Scientist: The target is a DsrE/DsrF-like family protein from Hyphomicrobiales: MRLRAAVLASLAIAGLWSPGANAAPGDKQFVGIENHDPRSFQRALRAGADFVRGGRGRQFQIILSGRGAILVIPGTSTVQRDMQTLRAPGLKVVACRETMDALSRANRRRVPVIPGATVEKCEGLRNRLTVGGWQYAPGL

The starting design is an 83-residue minibinder: MEEFEGLSPEELSEEQREELLYKMFFAMMDKVEEFAMRKKKGDSSSPSFDIPEYEELFRKYGFDVERFRYVFSLFLLLILMEA

Computed backbone of the complex, before any changes:
């Protein structure tokens, strides 16, 4: 087989053990938004899009909980337009399932999220992201 | 709002319409929040949320009033669900 492939695999493993990497912006970042301010969400979308476009394999998650869930509920064209125009591979927008389920019960009808957002379990999510090597986005 | 008060709907650029929409939406969400917090404290001044002046502004500038009303009702629910 190829000696170069074995060397590349070894370098990748060595990269995992390099000291000092935890101080740099990681390849995986996340931010939580708990308020209804659309400008906060727009800033996170722009920062996330710039981040994932600035490096191959980068991932960015925006986690909307509490009142922040309103930002990805269908009903305003402006927030939905930003979601579409700033869409990028590795950029993910998450609405907390706990919030959406409670809202749907109170509303007595399922409340959907806009295209481009997903509904995921948020209990324990910050810990799972941290264990998975995700960092809270600096400056956000 | 104040920076657009003298302009008719036809005089606004698309960028100005976007800015107006954000300002109106934010102002309304603040009003919904204020109403919800009074309800949580047991204030009975109004049994329902209704701000017709903002609805008239939404209609004036061609925004979908019924869709915004729905979103505001969901935001009210989100706040009232808080412990």
């Amino acid at each position: 087989m190829r000696l170069r492939a074995a060397v590349l695999a070894s370098l990748a493993i060595a990269g995992l053990w390099s000291p000092g990497a935890n101080a740099a912006p990681g390849d995986k970042q996340f931010v939580g938004i708990e308020n209804h301010d659309p400008r906060s969400f727009q800033r996170a979308l722009r920062a996330g899009a710039d981040f994932v476009r600035g490096g191959r394999g980068r991932q960015f998650q925006i986690i909307l909980s509490g009142r922040g869930a309103i930002l990805v509920i269908p009903g305003t064209s402006t927030v939905q337009r930003d979601m579409q125009t700033l869409r990028a591979p590795g950029l993910k927008v998450v609405a907390c399932r706990e919030t959406m389920d409670a809202l749907s019960r109170a509303n007595r009808r399922r409340v959907p999220v806009i295209p481009g957002a997903t509904v995921e379990k948020c209990e324990g999510l910050r810990n799972r992201l941290t264990v998975g090597g995700w960092q809270y986005a600096p400056g956000l | 709002m104040e920076e657009f008060e003298g302009l008719s709907p036809e005089e606004l650029s698309e960028e100005q319409r976007e800015e107006l929409l954000y300002k109106m939406f934010f102002a309304m969400m603040d009003k919904v929040e204020e109403f919800a917090m009074r309800k949580k404290k047991g204030d009975s001044s109004s049994p329902s949320f209704d701000i017709p002046e903002y609805e008239e502004l939404f209609r004036k500038y061609g925004f979908d009033v019924e869709r915004f009303r729905y979103v505001f009702s969901l935001f009210l629910l989100l706040i009232l669900m808080e412990a």

How does it sit?

Colleague: Every structure and binding change here is a computational prediction, not an observation. The binder's first helix lies across target H36, P38 and T76. Its third helix packs against target I70, I73, L103 and their neighbours. Binder E33 and E82 both form salt bridges with target R67. Each step edits the incumbent, meaning the best design so far.

Scientist: The first step is E33->D, shortening one of those acids. Would that likely compromise the hold?

Colleague: Yes, the hold probably loosens. The salt bridge survives, while binder M29 loses target I70, but the contacts give no clear cause.

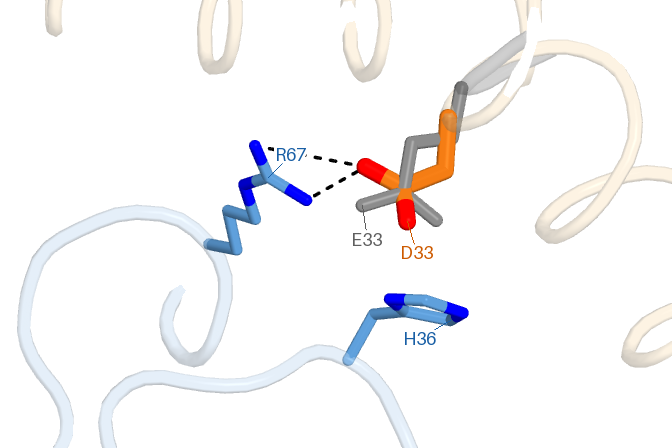
E33->D beside target H36 and R67, with the old side chain gray, the new one orange and target residues blue. Only one of the repeated predictions is pictured each time, with dashes for its possible hydrogen bonds; some don't hold up in repeat predictions, and the text doesn't count them.

Scientist: Binder L74 packs against target I73, N107 and V111. After L74->K, how well does it bind?

Colleague: Probably far less well. Lysine keeps only N107. A charged side chain presumably suits the greasy surface of I73 and V111 poorly.

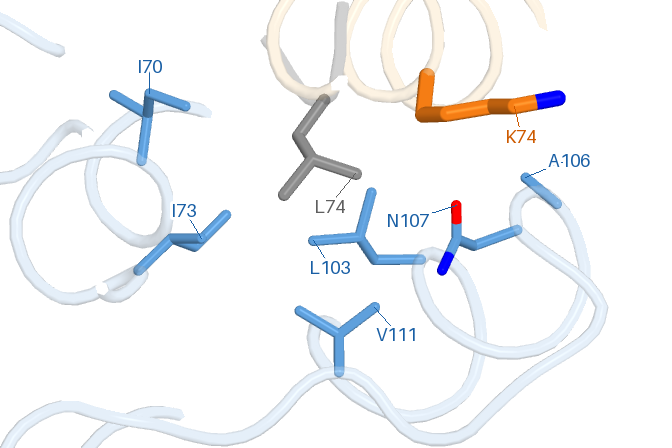
L74->K among target I73, N107 and V111.

Scientist: Binder D30 hydrogen-bonds to target H36. Would D30->T outcompete the incumbent?

Colleague: Plausibly it would, so it becomes the incumbent. Threonine keeps that bond and adds one involving the backbone, while binder F25 gains target P38. A small neutral hydroxyl may fit this histidine better than a carboxylate.

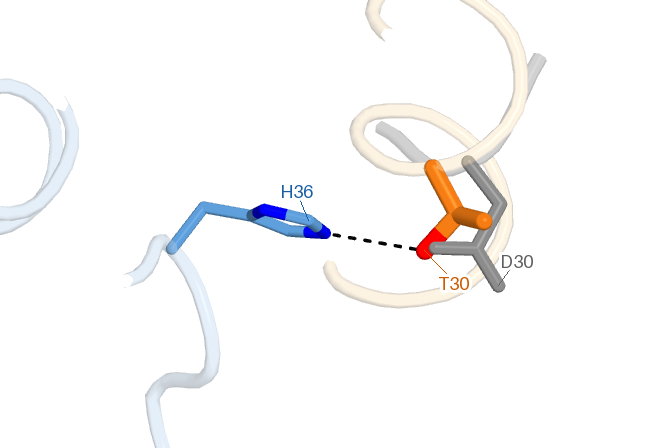
D30->T beside target H36.

Scientist: Next come G6->K, E18->K, T30->S and E33->D. G6 has no steady contact, E18 sits near the like-charged target D82, T30 bonds to target H36, and E33 pairs with target R67. Is this likely to hurt?

Colleague: Yes, it likely hurts. K18 forms a salt bridge with D82 but also approaches the positive target R46, trading one repulsion for another. S30 loses the backbone bond, and D33 keeps its bridge but loses packing. Any of these might contribute.

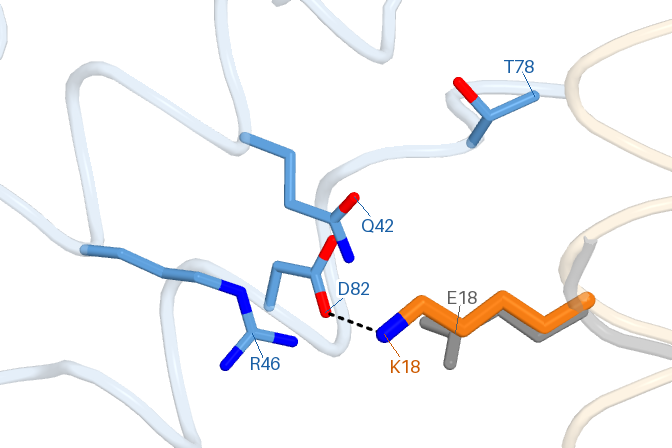
E18->K among target Q42, R46, T78 and D82.

Scientist: Now E14->P, F26->N, R67->Y and F75->Y. E14 pairs with target R81, F26 covers target H36 through P38, the binder's own R67 touches target G75, and F75 lies against target H36, R67 and I70. Going by predicted affinity, is this worth synthesizing?

Colleague: Likely so. It is predicted to bind more tightly, and all four edits carry forward. Y75 retains the ring's packing and adds a hydrogen bond to H36. Y67 rests on target P74 and G75, bonding to the P74 backbone. Those gains may outweigh P14 losing contact and N26 only grazing the target, though no edit is isolated.

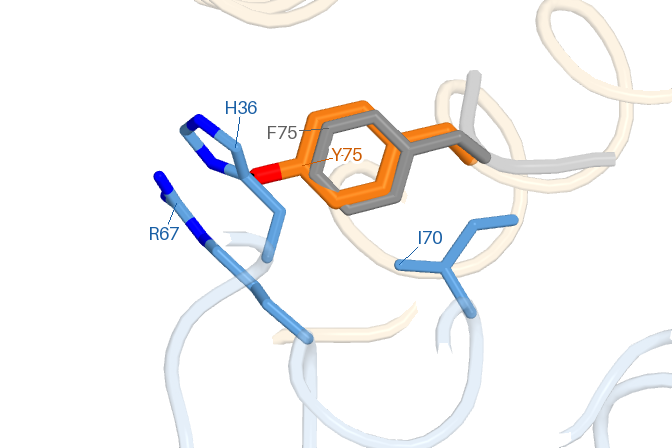
F75->Y against target H36, R67 and I70.

Scientist: Binder Y70 only brushes target N107, R109 and V111. Is Y70->T worth pursuing?

Colleague: No, it is predicted to bind worse. T70 makes no steady contact, binder Y67 loses its backbone bond, and binder Y22 shifts from target D37 to Q42. The large ring may help position the binder despite touching so little.

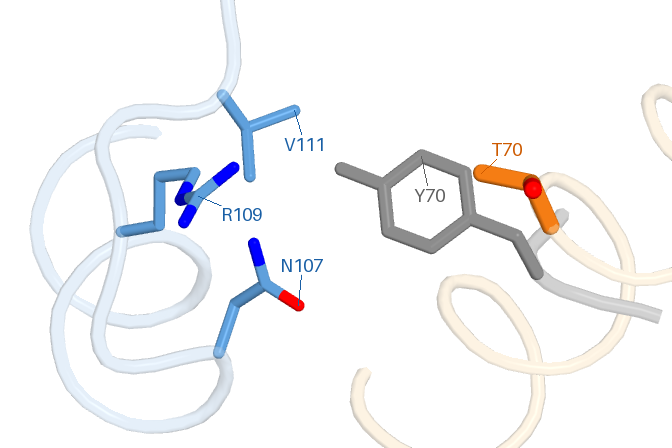
Y70->T near target N107, R109 and V111.

Scientist: Take E19->V, M29->N, E33->L and L78->M. On the target, E19 pairs with R39, M29 touches H36, E33 engages H36 and R67, and L78 packs against A69, I70 and L103. Would these compromise the hold?

Colleague: Very likely, and severely. No reliable binding arrangement emerges, so there are no new contacts to read. Removing two acids that pair with arginines is one possible cause.

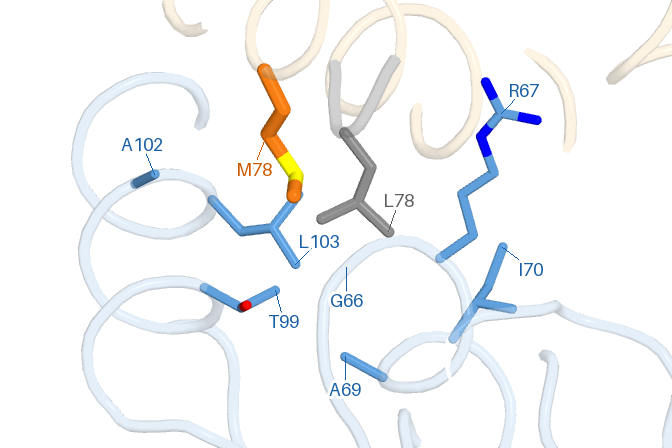
L78->M near target A69, I70 and L103.

Scientist: Then F68->T, L74->I, Y75->E and E82->R. F68 grazes target G75 and T76, L74 sits in the I73 and V111 patch, Y75 spans target H36, R67 and I70, and E82 pairs with that arginine. How well does this bind?

Colleague: Probably far less well, and its placement is uncertain. R82 would put a positive charge beside target R67, and E75 would replace a well-packed ring with an acid. Both are suspects.

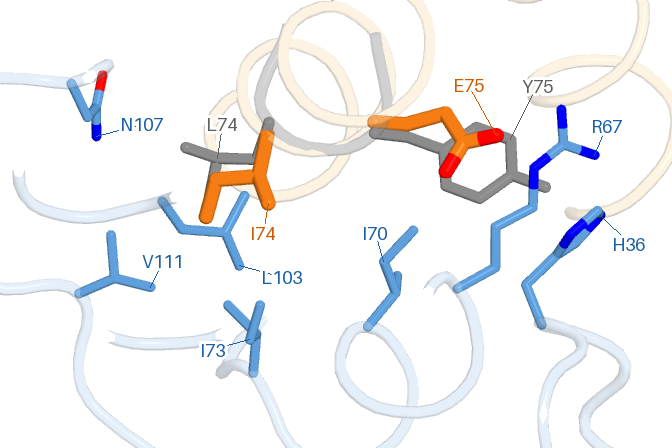
L74->I and Y75->E near target H36, R67, I70, I73 and V111.

Scientist: Binder R17 has no steady contact. Would R17->K outcompete the incumbent?

Colleague: Plausibly not; they look evenly matched, so the incumbent stays. Lysine also stays clear of the target and preserves the charge, which probably explains the tie.

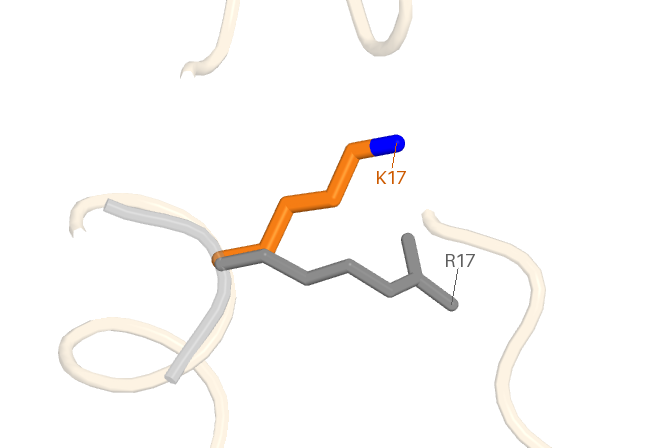
R17->K, with no target residue close enough to draw.

Scientist: Consider F68->D, Y75->F, M81->I and E82->Q. F68 skims the target's G75 loop, Y75 bonds to target H36, M81 packs against target A102 and L103, and E82 bridges to target R67. Does the interaction suffer?

Colleague: It likely suffers greatly, with no dependable fit. The edits remove the hydroxyl that bonds to H36 and the charge that pairs with R67. Earlier designs dock with F75, so that edit alone seems an unlikely explanation.

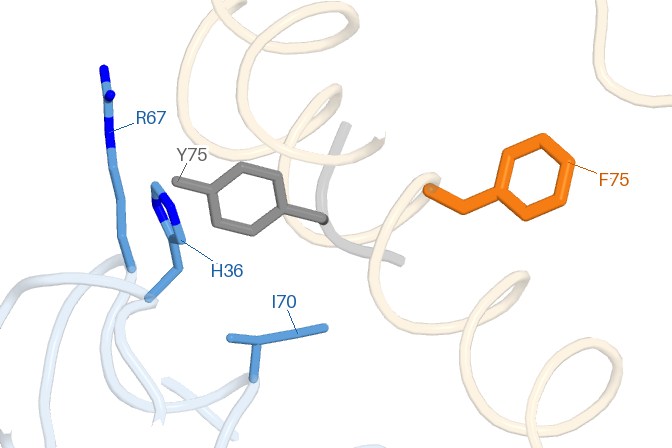
Y75->F laid onto the earlier design's pose, beside target H36, R67 and I70.

Scientist: What about E18->P, E33->M, Y67->Q and L78->Y? On the target, E18 contacts T78 and R81, E33 engages H36 and R67, Y67 holds P74 and G75, and L78 meets A69, I70 and L103. Worth synthesizing?

Colleague: No, it probably binds far worse. P18 loses contact, M33 packs without its predecessor's polar bonds, and Q67 keeps only G75. Y78 retains L103 but trades A69 and I70 for target G66, R67 and T99, perhaps being too bulky for the leucine's place.

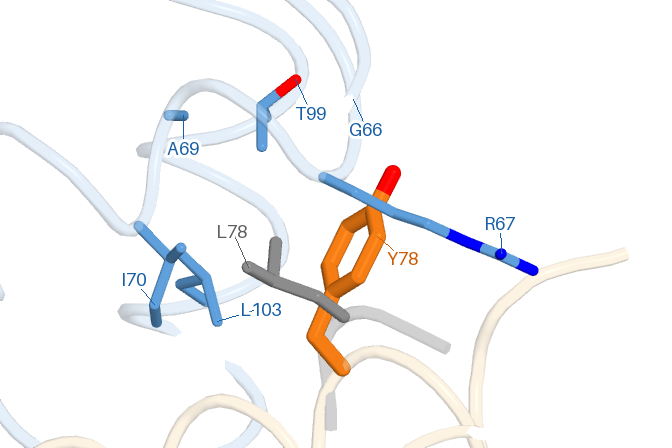
L78->Y among target G66, R67, A69, I70, T99 and L103.

Scientist: Next are E33->T, Y70->S and Y75->D. E33 and Y75 both contact target H36 and R67, while Y70 skims the region around target V111. Worth pursuing?

Colleague: No, predicted binding is far worse, and the binder cannot be placed with confidence. Losing two rings and a salt-bridging acid may strip away too much support at once.

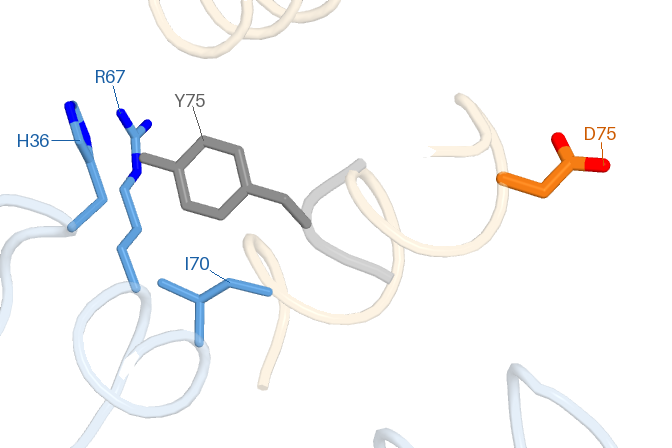
Y75->D laid onto the earlier design's pose, beside target H36, R67 and I70.

Scientist: Now Y22->E, Y70->W, L74->Y and E82->W. Y22 lies on target D37 through R39, Y70 grazes the V111 patch that L74 packs into, and E82 pairs with target R67. Would the hold weaken?

Colleague: Probably drastically; no trustworthy complex emerges. The larger rings might crowd the interface, E22 could repel D37, and W82 cannot form a salt bridge. These possibilities cannot be separated.

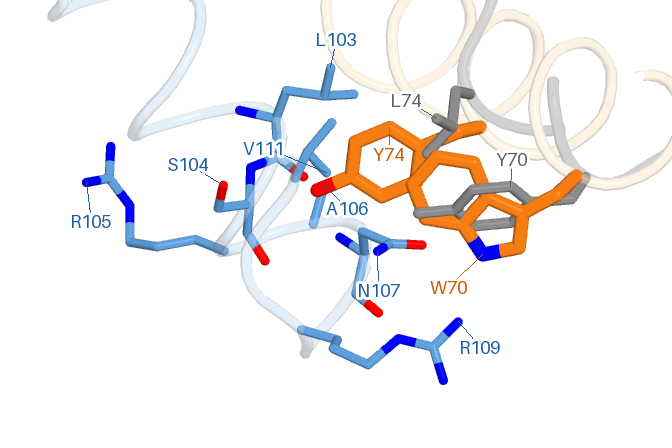
L74->Y and Y70->W laid onto the earlier design's pose, near target L103, N107, R109 and V111.

Scientist: Take M29->F, E33->D and S46->K. M29 touches target H36, E33 engages target H36 and R67, and S46 is in a loop without steady contact. How well does this bind?

Colleague: Probably better than before, and it becomes the incumbent. F29 reaches both H36 and target I70. D33 keeps the polar bonds and packs against R67, while K46 stays clear. Binder Y22 moves onto target G75 through T78. Since E33->D alone fares worse in the starting design, its effect may depend on its neighbours. The added packing of F29 is a plausible help, though untested alone.

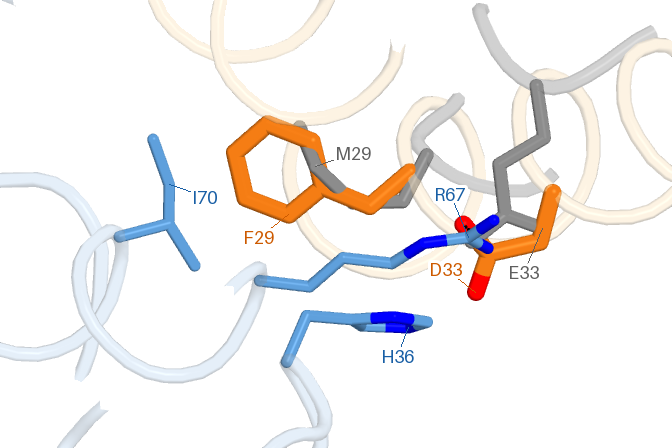
E33->D and M29->F beside target H36, R67 and I70.

Scientist: Then D33->W, Y75->A and M81->F. D33 and Y75 share target H36 and R67, Y75 also covers target I70, and M81 meets target T99, A102 and L103. Would this outcompete the incumbent?

Colleague: No, it would plausibly lose by a wide margin. W33 only packs against R67, A75 scarcely reaches I70, and F81 loses T99. The likely cost is two hydrogen bonds to H36, a salt bridge and the tyrosine's packing.

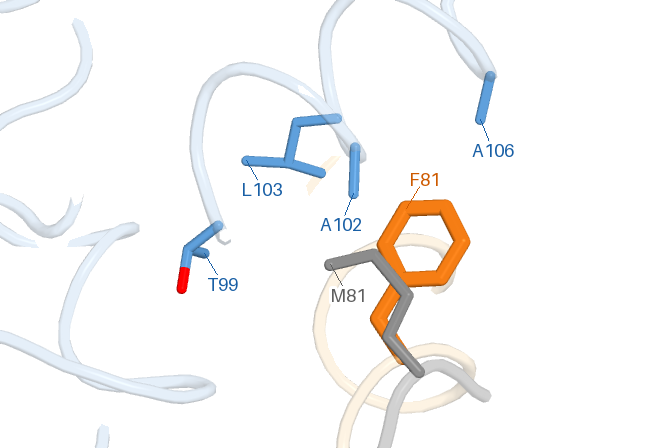
M81->F near target T99, A102, L103 and A106.

Scientist: Consider F25->V, A36->G and I79->V. F25 rests on target T76, A36 grazes target R67, and I79 packs against it. Is shrinking them likely to hurt?

Colleague: Yes, it likely hurts. V79 keeps its contact, but V25 hardly reaches T76 and G36 loses touch. Thinner packing may be responsible, and glycine could also loosen the helix.

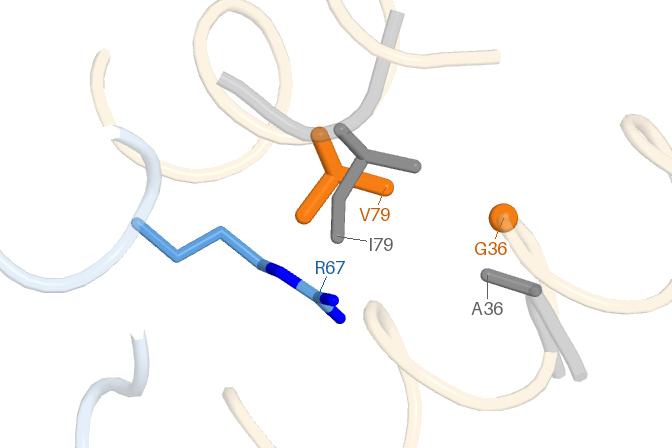
I79->V and A36->G beside target R67.

Scientist: Now Y22->R, L78->M and E82->P. Y22 covers target G75 through T78, L78 touches target R67, A69, I70 and L103, and E82 bridges to that arginine. Worth synthesizing?

Colleague: No, it probably binds far worse. R22 gains a salt bridge with target D82 and a bond to the T78 backbone but leaves G75 through S77. M78 keeps all but R67. P82 loses its salt bridge and may disturb the helix end. The new bonds apparently cannot compensate.

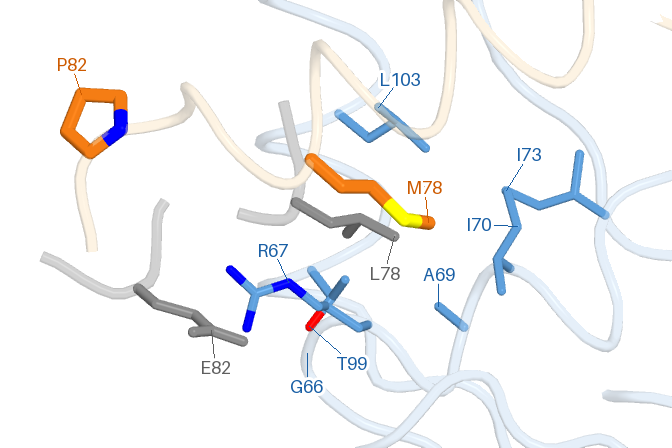
L78->M and E82->P near target R67, A69, I70 and L103.

Scientist: Which design comes out best overall?

Colleague: The one carrying E14->P, F26->N, M29->F, D30->T, E33->D, S46->K, R67->Y and F75->Y. It is predicted to bind far better than the start, with a confidently modelled interface.

Its sequence is: MEEFEGLSPEELSPEQREELLYKMFNAMFTKVDEFAMRKKKGDSSKPSFDIPEYEELFRKYGFDVEYFRYVFSLYLLLILMEA

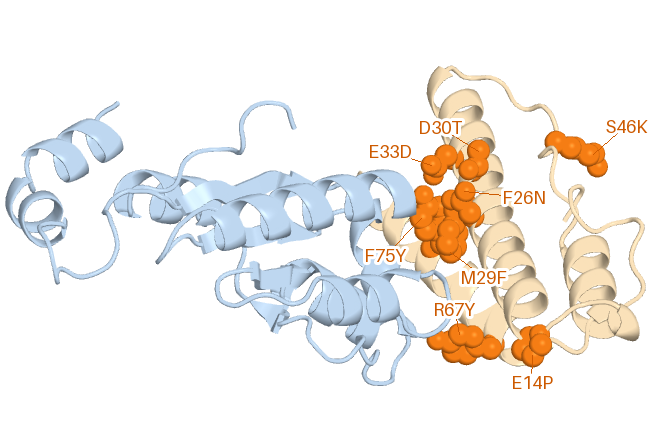
The final complex, with the target pale blue, the binder pale orange and side chains that differ from the start as orange spheres.

Scientist: So what does this target want from a binder?

Colleague: The predictions favor hydrogen-bonding partners around target H36, supplied by binder N26, T30, D33 and Y75, with threonine at 30 supported by a single edit. They favor acids at binder 33 and 82 flanking target R67, and aromatic rings at 29 and 75 against target I70. Binder L74, L77, L78 and M81 provide hydrophobic packing across target I70, I73, L103 and V111, while the rings of Y22, F25 and Y67 cover the target's P74 to T78 stretch.

They disfavor lysine at binder 74 and shrinking Y70 to threonine. Every variant that removes the acid at 33 or 82, or the ring at 75, is predicted to bind far worse. Those losses always come with other edits, so they are consistent warnings rather than isolated causes.